Client: The target is a Gnk2-homologous domain-containing protein from Solanaceae.

Target sequence: MDPILRMEVLTTFLIIGMFWFSSFVRSEPNTKVVNYICNGNVYDKSGPFALSLAYVVEALQNVTPNQGYDYYITSPYPNDALAYGHATCNSIIEFSDCGLCLSSAKSFLLSTCDGSIGGQVEFVDCSMRYEQYSFS

Starting nanobody, numbered sequentially: QVQLVESGGGLVQPRGSLRLSCAASGFTVDEYSFSWYRQAPGKEREMVSTIQAKNGNKNYSDSVKGRFTISRDNAKNTVYLHMNSLKPEDTAVYYCNAYVGDSNPWGQGTQVTVSS

Predicted structure:
Amino acid sequence: MDPILRMEVLTTFLIIGMFWFSSFVRSEPNTKVVNYICNGNVYDKSGPFALSLAYVVEALQNVTPNQGYDYYITSPYPNDALAYGHATCNSIIEFSDCGLCLSSAKSFLLSTCDGSIGGQVEFVDCSMRYEQYSFS
Amino acid sequence: QVQLVESGGGLVQPRGSLRLSCAASGFTVDEYSFSWYRQAPGKEREMVSTIQAKNGNKNYSDSVKGRFTISRDNAKNTVYLHMNSLKPEDTAVYYCNAYVGDSNPWGQGTQVTVSS
């Protein structure tokens, strides 16, 4: 085998290997808290708003990446206990990182604003908000 | 009716101090989370500091951390922003906001000007 051709094959293999290695390097969103605030009033965790909230924050996590990194949602029912939500992702992060960041934002709000009728968090790479009223 | 009135702004020299007040009526200040925001000319409004109703936890933007302190005085029904080591970039209208619900009142704001 020609030495020059052998070197080009080895170089190509090394470049392909570097791409494979780069494809397996985990990226992570920046979930440093920039700001958060929780409403001081609480909802009944056994009541209907708890179900509406769970629906909204789950949808914000799962749908926002496919909705241009900026997504508003209203829970479908019950009509007397609707939840309203909004989520954003930093436009420069990858699709999967948007979902990961919003998963962290959901967990942050449910733990830090535990039982609050409204809450909002801004991470470096994403944001999430929920309320008992429509907002924009 | 829930109302907020900001006061305590003014003209101050660099490295000076000011205390902003946010007097509340229609509720007690320990019931709700409060925030201070500021808006400089031609800029978007930005969060400066928050105090949580439930646990009293405080949060500060990186630009003010270590220089500003948020507090509340239940006897006076007032939230404060203590500003130290002021810089020209702190020049803005400062607003307080109560996180009540669908009304979330804002005051009219108080001007802080840091001259050099």

Consultant: All structures and binding effects here are computed predictions, not laboratory measurements.

Client: The first trial is Thr50Tyr/Gly101Phe. The binder's Thr50, in CDR2, grazes target Asn35, Tyr36 and Ile37, while the backbone of Gly101, in CDR3, hydrogen-bonds to target Tyr133. Which way would binding move?

Consultant: Sharply downward, most likely. No reliable binding pose emerges. There may be too little room for aromatic rings, though either mutation could be responsible.

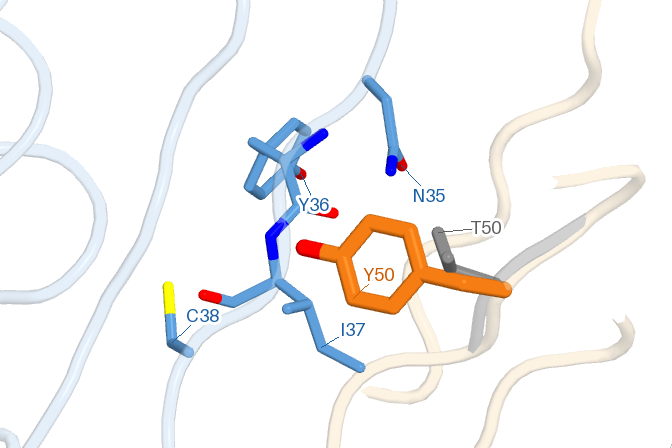
Thr50Tyr overlaid on the starting pose, with the old side chain gray, the new one orange and target Asn35 to Cys38 blue. These views use one predicted model apiece and draw its polar contacts as dashes; the description keeps to bonds found in a majority of the models.

Client: Binder Gln52 rests on target Tyr36 and hydrogen-bonds to the Tyr36 and Cys38 backbones. Binder Tyr99 lies against target Ile37, Cys38, Asn39, Gly118, Gly119 and Glu131, hydrogen-bonding to Glu131 and the Gly119 backbone. Would Gln52Tyr/Tyr99Ser lose grip?

Consultant: Yes, its predicted grip loosens greatly, leaving no dependable placement. Serine probably cannot fill the ring's space, and tyrosine may not reproduce glutamine's bonds.

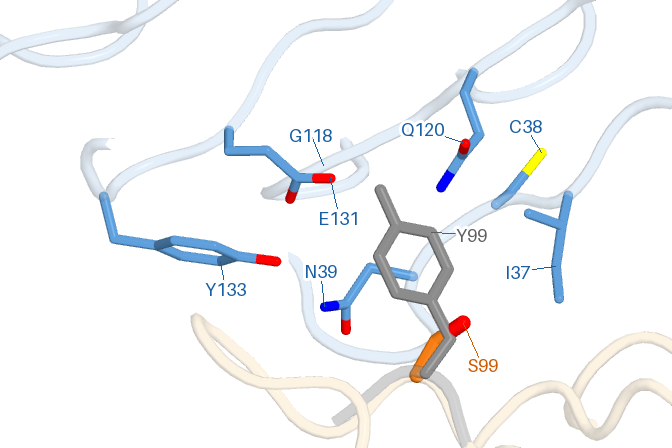
Tyr99Ser overlaid on the baseline pose, near target Ile37, Asn39 and Glu131.

Client: In CDR1, Ser33 touches target Ile37 and bonds to the Cys38 backbone; in CDR2, Asn59 bonds to the target's Val34 backbone. How would you characterise Ser33Arg/Asn59Ser?

Consultant: Severely impaired binding is predicted, with no trustworthy pose. Arginine may crowd the target's strand, or serine may fall short of it.

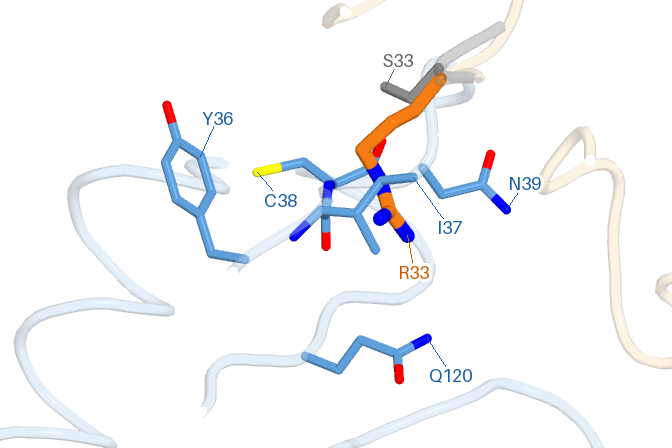
Ser33Arg overlaid on the baseline pose, near target Tyr36 to Asn39.

Client: Tyr99Gly removes the binder's ring from between target Ile37 and Glu131. Suppose I say it impairs recognition. True?

Consultant: True, predicted recognition suffers badly, and the nanobody finds no convincing position. This mutation stands alone, so Tyr99 itself matters, probably through its broad packing and hydrogen bonds. Glycine may also loosen CDR3.

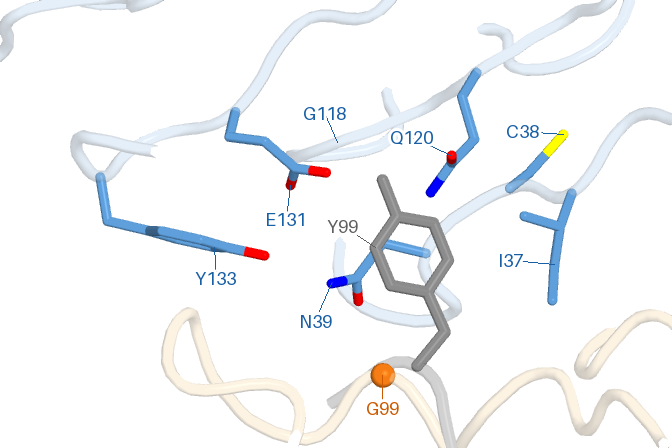
Tyr99Gly overlaid on the baseline pose, near target Ile37, Gly118 and Glu131.

Client: Tyr99Asp/Gly101Met changes that tyrosine and the binder glycine bonded to target Tyr133. Would you expect it to destabilise the complex?

Consultant: Yes, the complex is likely much less stable, and its arrangement is uncertain. Aspartate lacks the ring and might repel target Glu131; methionine's share cannot be separated.

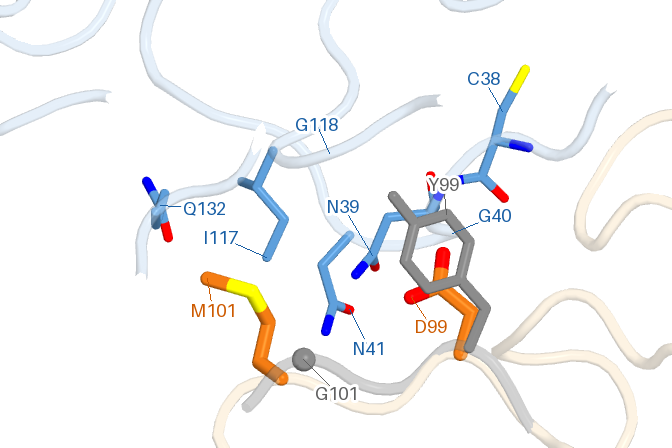
Tyr99Asp/Gly101Met overlaid on the baseline pose, near target Cys38 to Asn41 and Gly118.

Client: Suppose the baseline acquires Tyr99Glu/Asn104His, replacing the same ring and a CDR3 asparagine that hydrogen-bonds to target Tyr133. Where does binding go?

Consultant: Far downward in the prediction, without a credible pose. Glutamate reaches further than aspartate, but presumably still cannot replace an aromatic face. The histidine may contribute too.

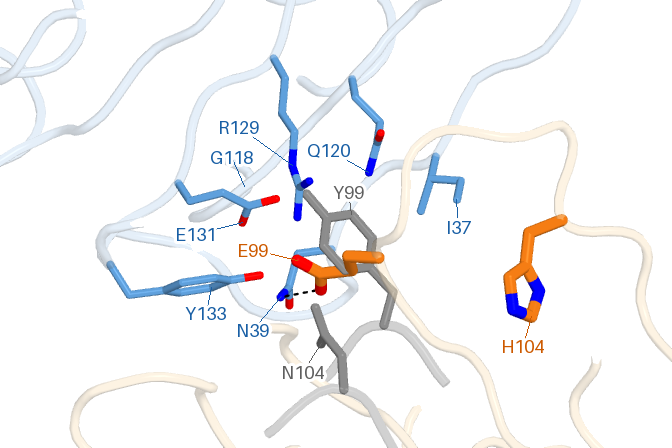
Tyr99Glu/Asn104His with target Ile37, Glu131 and Tyr133.

Client: Asn57, in CDR2, only brushes target Tyr36. Would Asn57Asp loosen the grip?

Consultant: No, the grip is predicted to tighten, and this becomes the baseline. Aspartate adds negative charge at nearly the same size, but it too only brushes Tyr36, so the contacts don't explain the gain.

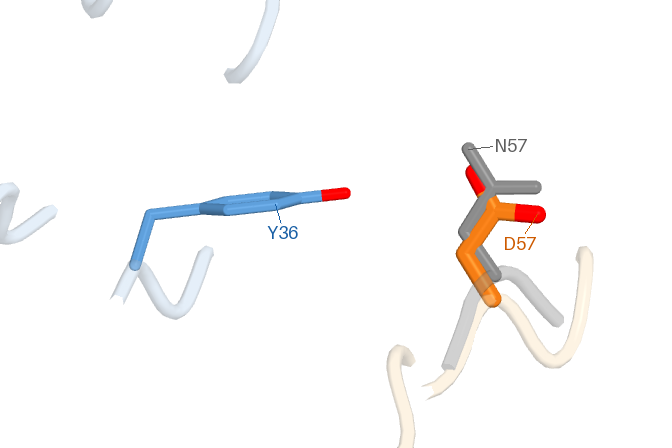
Asn57Asp beside target Tyr36.

Client: Asp57Asn/Val100Ile restores the amide near target Tyr36 and enlarges a CDR3 valine whose backbone bonds to target Asn39. What is the outcome?

Consultant: Impaired binding is predicted, so the baseline stays. Ile100 keeps the backbone bond, binder Thr50 gains one to the target's Tyr36 backbone, and binder Asn59 settles against target Asn35. Given the previous trial, giving up Asp57 plausibly outweighs these additions.

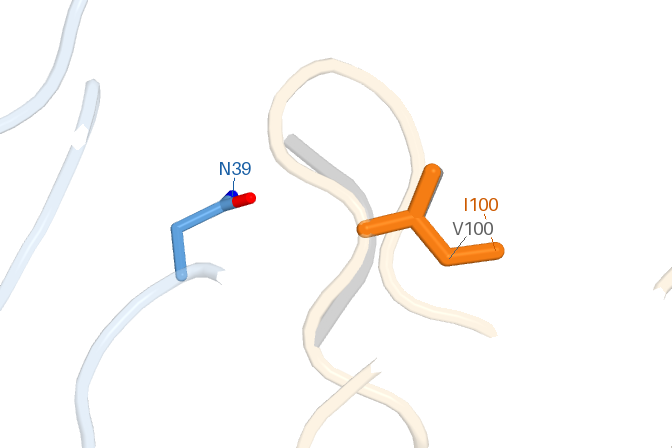
Val100Ile beside target Asn39.

Client: Val100Ile/Asp102Glu changes that valine again, along with the CDR3 aspartate resting on target Tyr133. Is it true that recognition would suffer?

Consultant: Not true; modelled recognition improves, and both mutations join the baseline. Ile100 retains the backbone bond to target Asn39, and Glu102 still rests on Tyr133. The larger side chains may fit better, but the contacts reveal neither the cause nor which mutation helps.

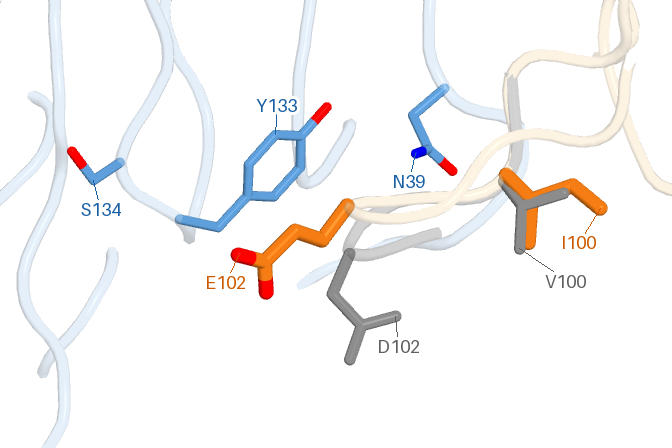
Val100Ile/Asp102Glu with target Asn39, Tyr133 and Ser134.

Client: In this baseline, binder Ser35 skims target Ile37, and binder Asn59 skims target Asn35 and Tyr36. Would Ser35Leu/Asn59Leu destabilise the complex?

Consultant: No, predicted stability stays about level, and neither mutation is kept. Binder Leu35 packs against target Ile37 and Leu59 against target Asn35, but binder Thr50 loses its bond to Asn35 and its packing with Ile37. The gains and losses may cancel.

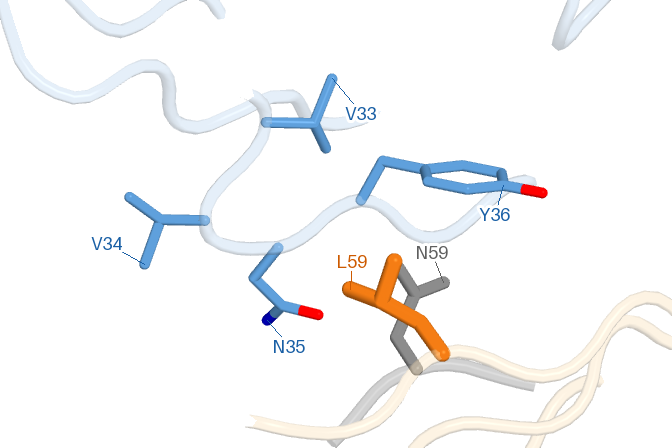
Asn59Leu beside target Val33 to Tyr36.

Client: Ala53, in CDR2, hardly reaches target Gly40, and binder Asn59 has those same light contacts. Which direction would binding take with Ala53Leu/Asn59Trp?

Consultant: Steeply downward, by prediction, with no settled pose. Leucine at 59 appears tolerable, so tryptophan may be too bulky, or position 53 may lack room.

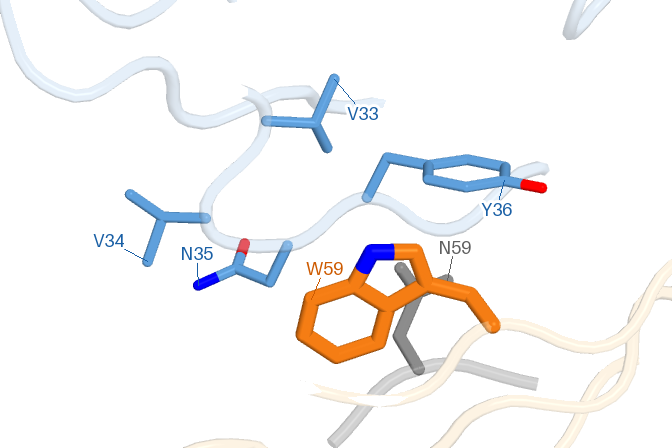
Asn59Trp beside target Val33 to Tyr36.

Client: Tyr99Lys/Glu102Gln replaces the binder's ring by target Ile37 and Glu131, and neutralises its glutamate on target Tyr133. Would it lose its hold?

Consultant: Yes, a much weaker hold is expected, and no clear docking emerges. Lysine could in principle pair with Glu131, but charge seems a poor substitute for the ring's shape. Gln102 is not assessed alone.

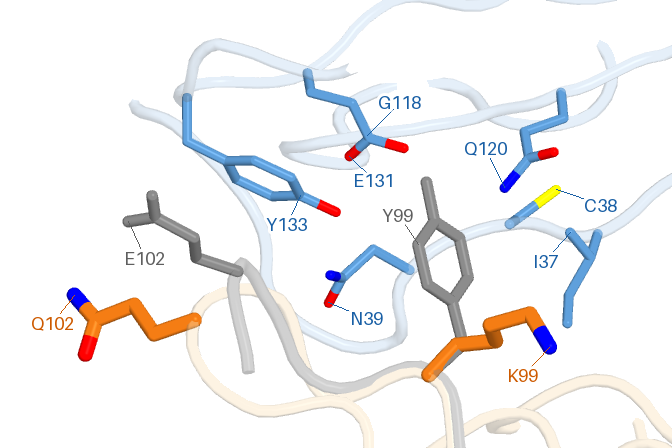
Tyr99Lys/Glu102Gln overlaid on the baseline pose, near target Ile37, Glu131 and Tyr133.

Client: Ser33Ala/Asn59Asp alters the binder serine contacting target Ile37 and Cys38, and the asparagine skimming target Asn35 and Tyr36. How does binding fare?

Consultant: It is predicted to be greatly impaired. Ala33 still touches Ile37 but has no hydroxyl for the Cys38 backbone, while Asp59 only grazes Tyr36. The lost bond may be costly, as may another negative charge near binder Asp57.

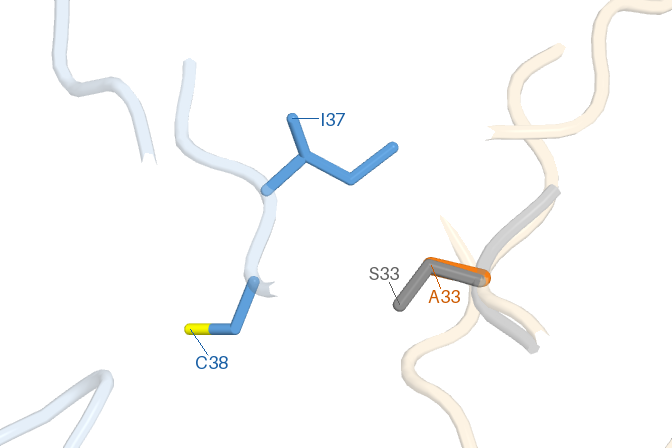
Ser33Ala beside target Ile37 and Cys38.

Client: In CDR2, Lys54 hydrogen-bonds to the target's Asp114 backbone, and Asn55 lightly touches target Tyr36. True or false: Lys54Thr/Asn55Tyr would impair recognition?

Consultant: True, computed recognition declines. Neither new residue keeps a steady target contact, and binder Asp57 loses a hydrogen bond it makes to Tyr36 in the current baseline. Threonine is probably too short to reach Asp114, and tyrosine may disturb the loop.

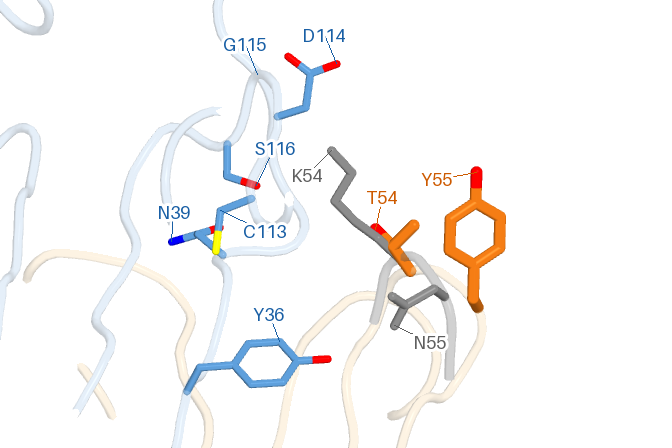
Lys54Thr/Asn55Tyr with target Tyr36 and Cys113 to Ser116.

Client: Lys54Arg/Ser103His swaps that lysine bonded to target Asp114 and a CDR3 serine with no lasting target contact. Would you expect a less stable complex?

Consultant: No, the complex is likely stabilised, and both mutations are kept. Arg54 preserves the Asp114 backbone bond, adds a bond to target Ser116 and packs against target Val42. His103 makes no lasting contact. Arginine's broad guanidinium group is therefore the likelier explanation, although no variant isolates it.

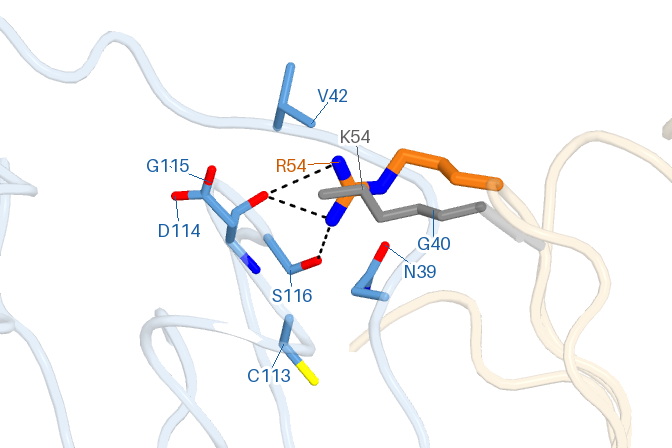
Lys54Arg with target Val42, Asp114 and Ser116.

Client: Which design comes out best overall?

Consultant: The one carrying Lys54Arg/Asn57Asp/Val100Ile/Asp102Glu/Ser103His. Its predicted binding is far better than the starting nanobody's, and its interface is modelled with confidence.

Final sequence: QVQLVESGGGLVQPRGSLRLSCAASGFTVDEYSFSWYRQAPGKEREMVSTIQARNGDKNYSDSVKGRFTISRDNAKNTVYLHMNSLKPEDTAVYYCNAYIGEHNPWGQGTQVTVSS

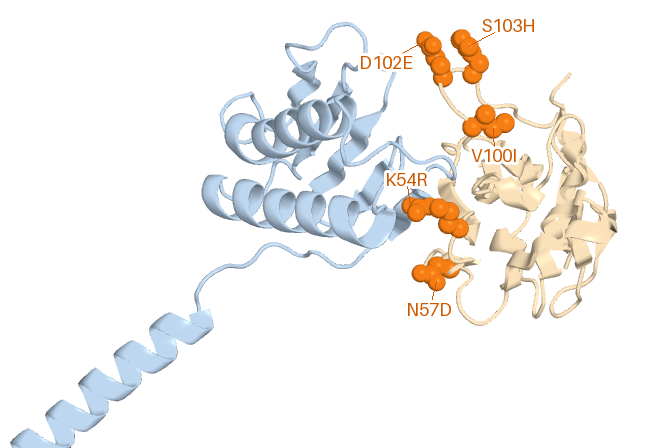
The whole final complex, with the target pale blue, the binder pale orange and the mutated side chains as orange spheres.

Client: What does this target want from a binder?

Consultant: The predictions favor compact polar side chains along the target's Val34 to Cys38 strand. Binder Ser33, Gln52 and Asn59 hydrogen-bond to its backbone, Thr50 and Asn59 to its Asn35, and Asp57 to its Tyr36, where acid is preferred to amide. From the framework, Met47 lies against target Asn35, and Asp62 forms a salt bridge with target Lys32.

In CDR3, they favor Tyr99 as an aromatic anchor that also hydrogen-bonds. The backbones of Ile100 and Gly101 hold target Asn39 and Tyr133 respectively, with Glu102 resting on the latter. At binder position 54, a long hydrogen-bond donor such as arginine appears to suit target Asp114 and Ser116.

They argue against replacing Tyr99. More tentatively, since these mutations come in pairs, they disfavor bulk at binder positions 33, 50, 52, 53 and 101, tryptophan or aspartate at 59, removing the Ser33 hydroxyl, and shortening residue 54. Extra hydrophobic packing seems to offer little when it displaces existing contacts.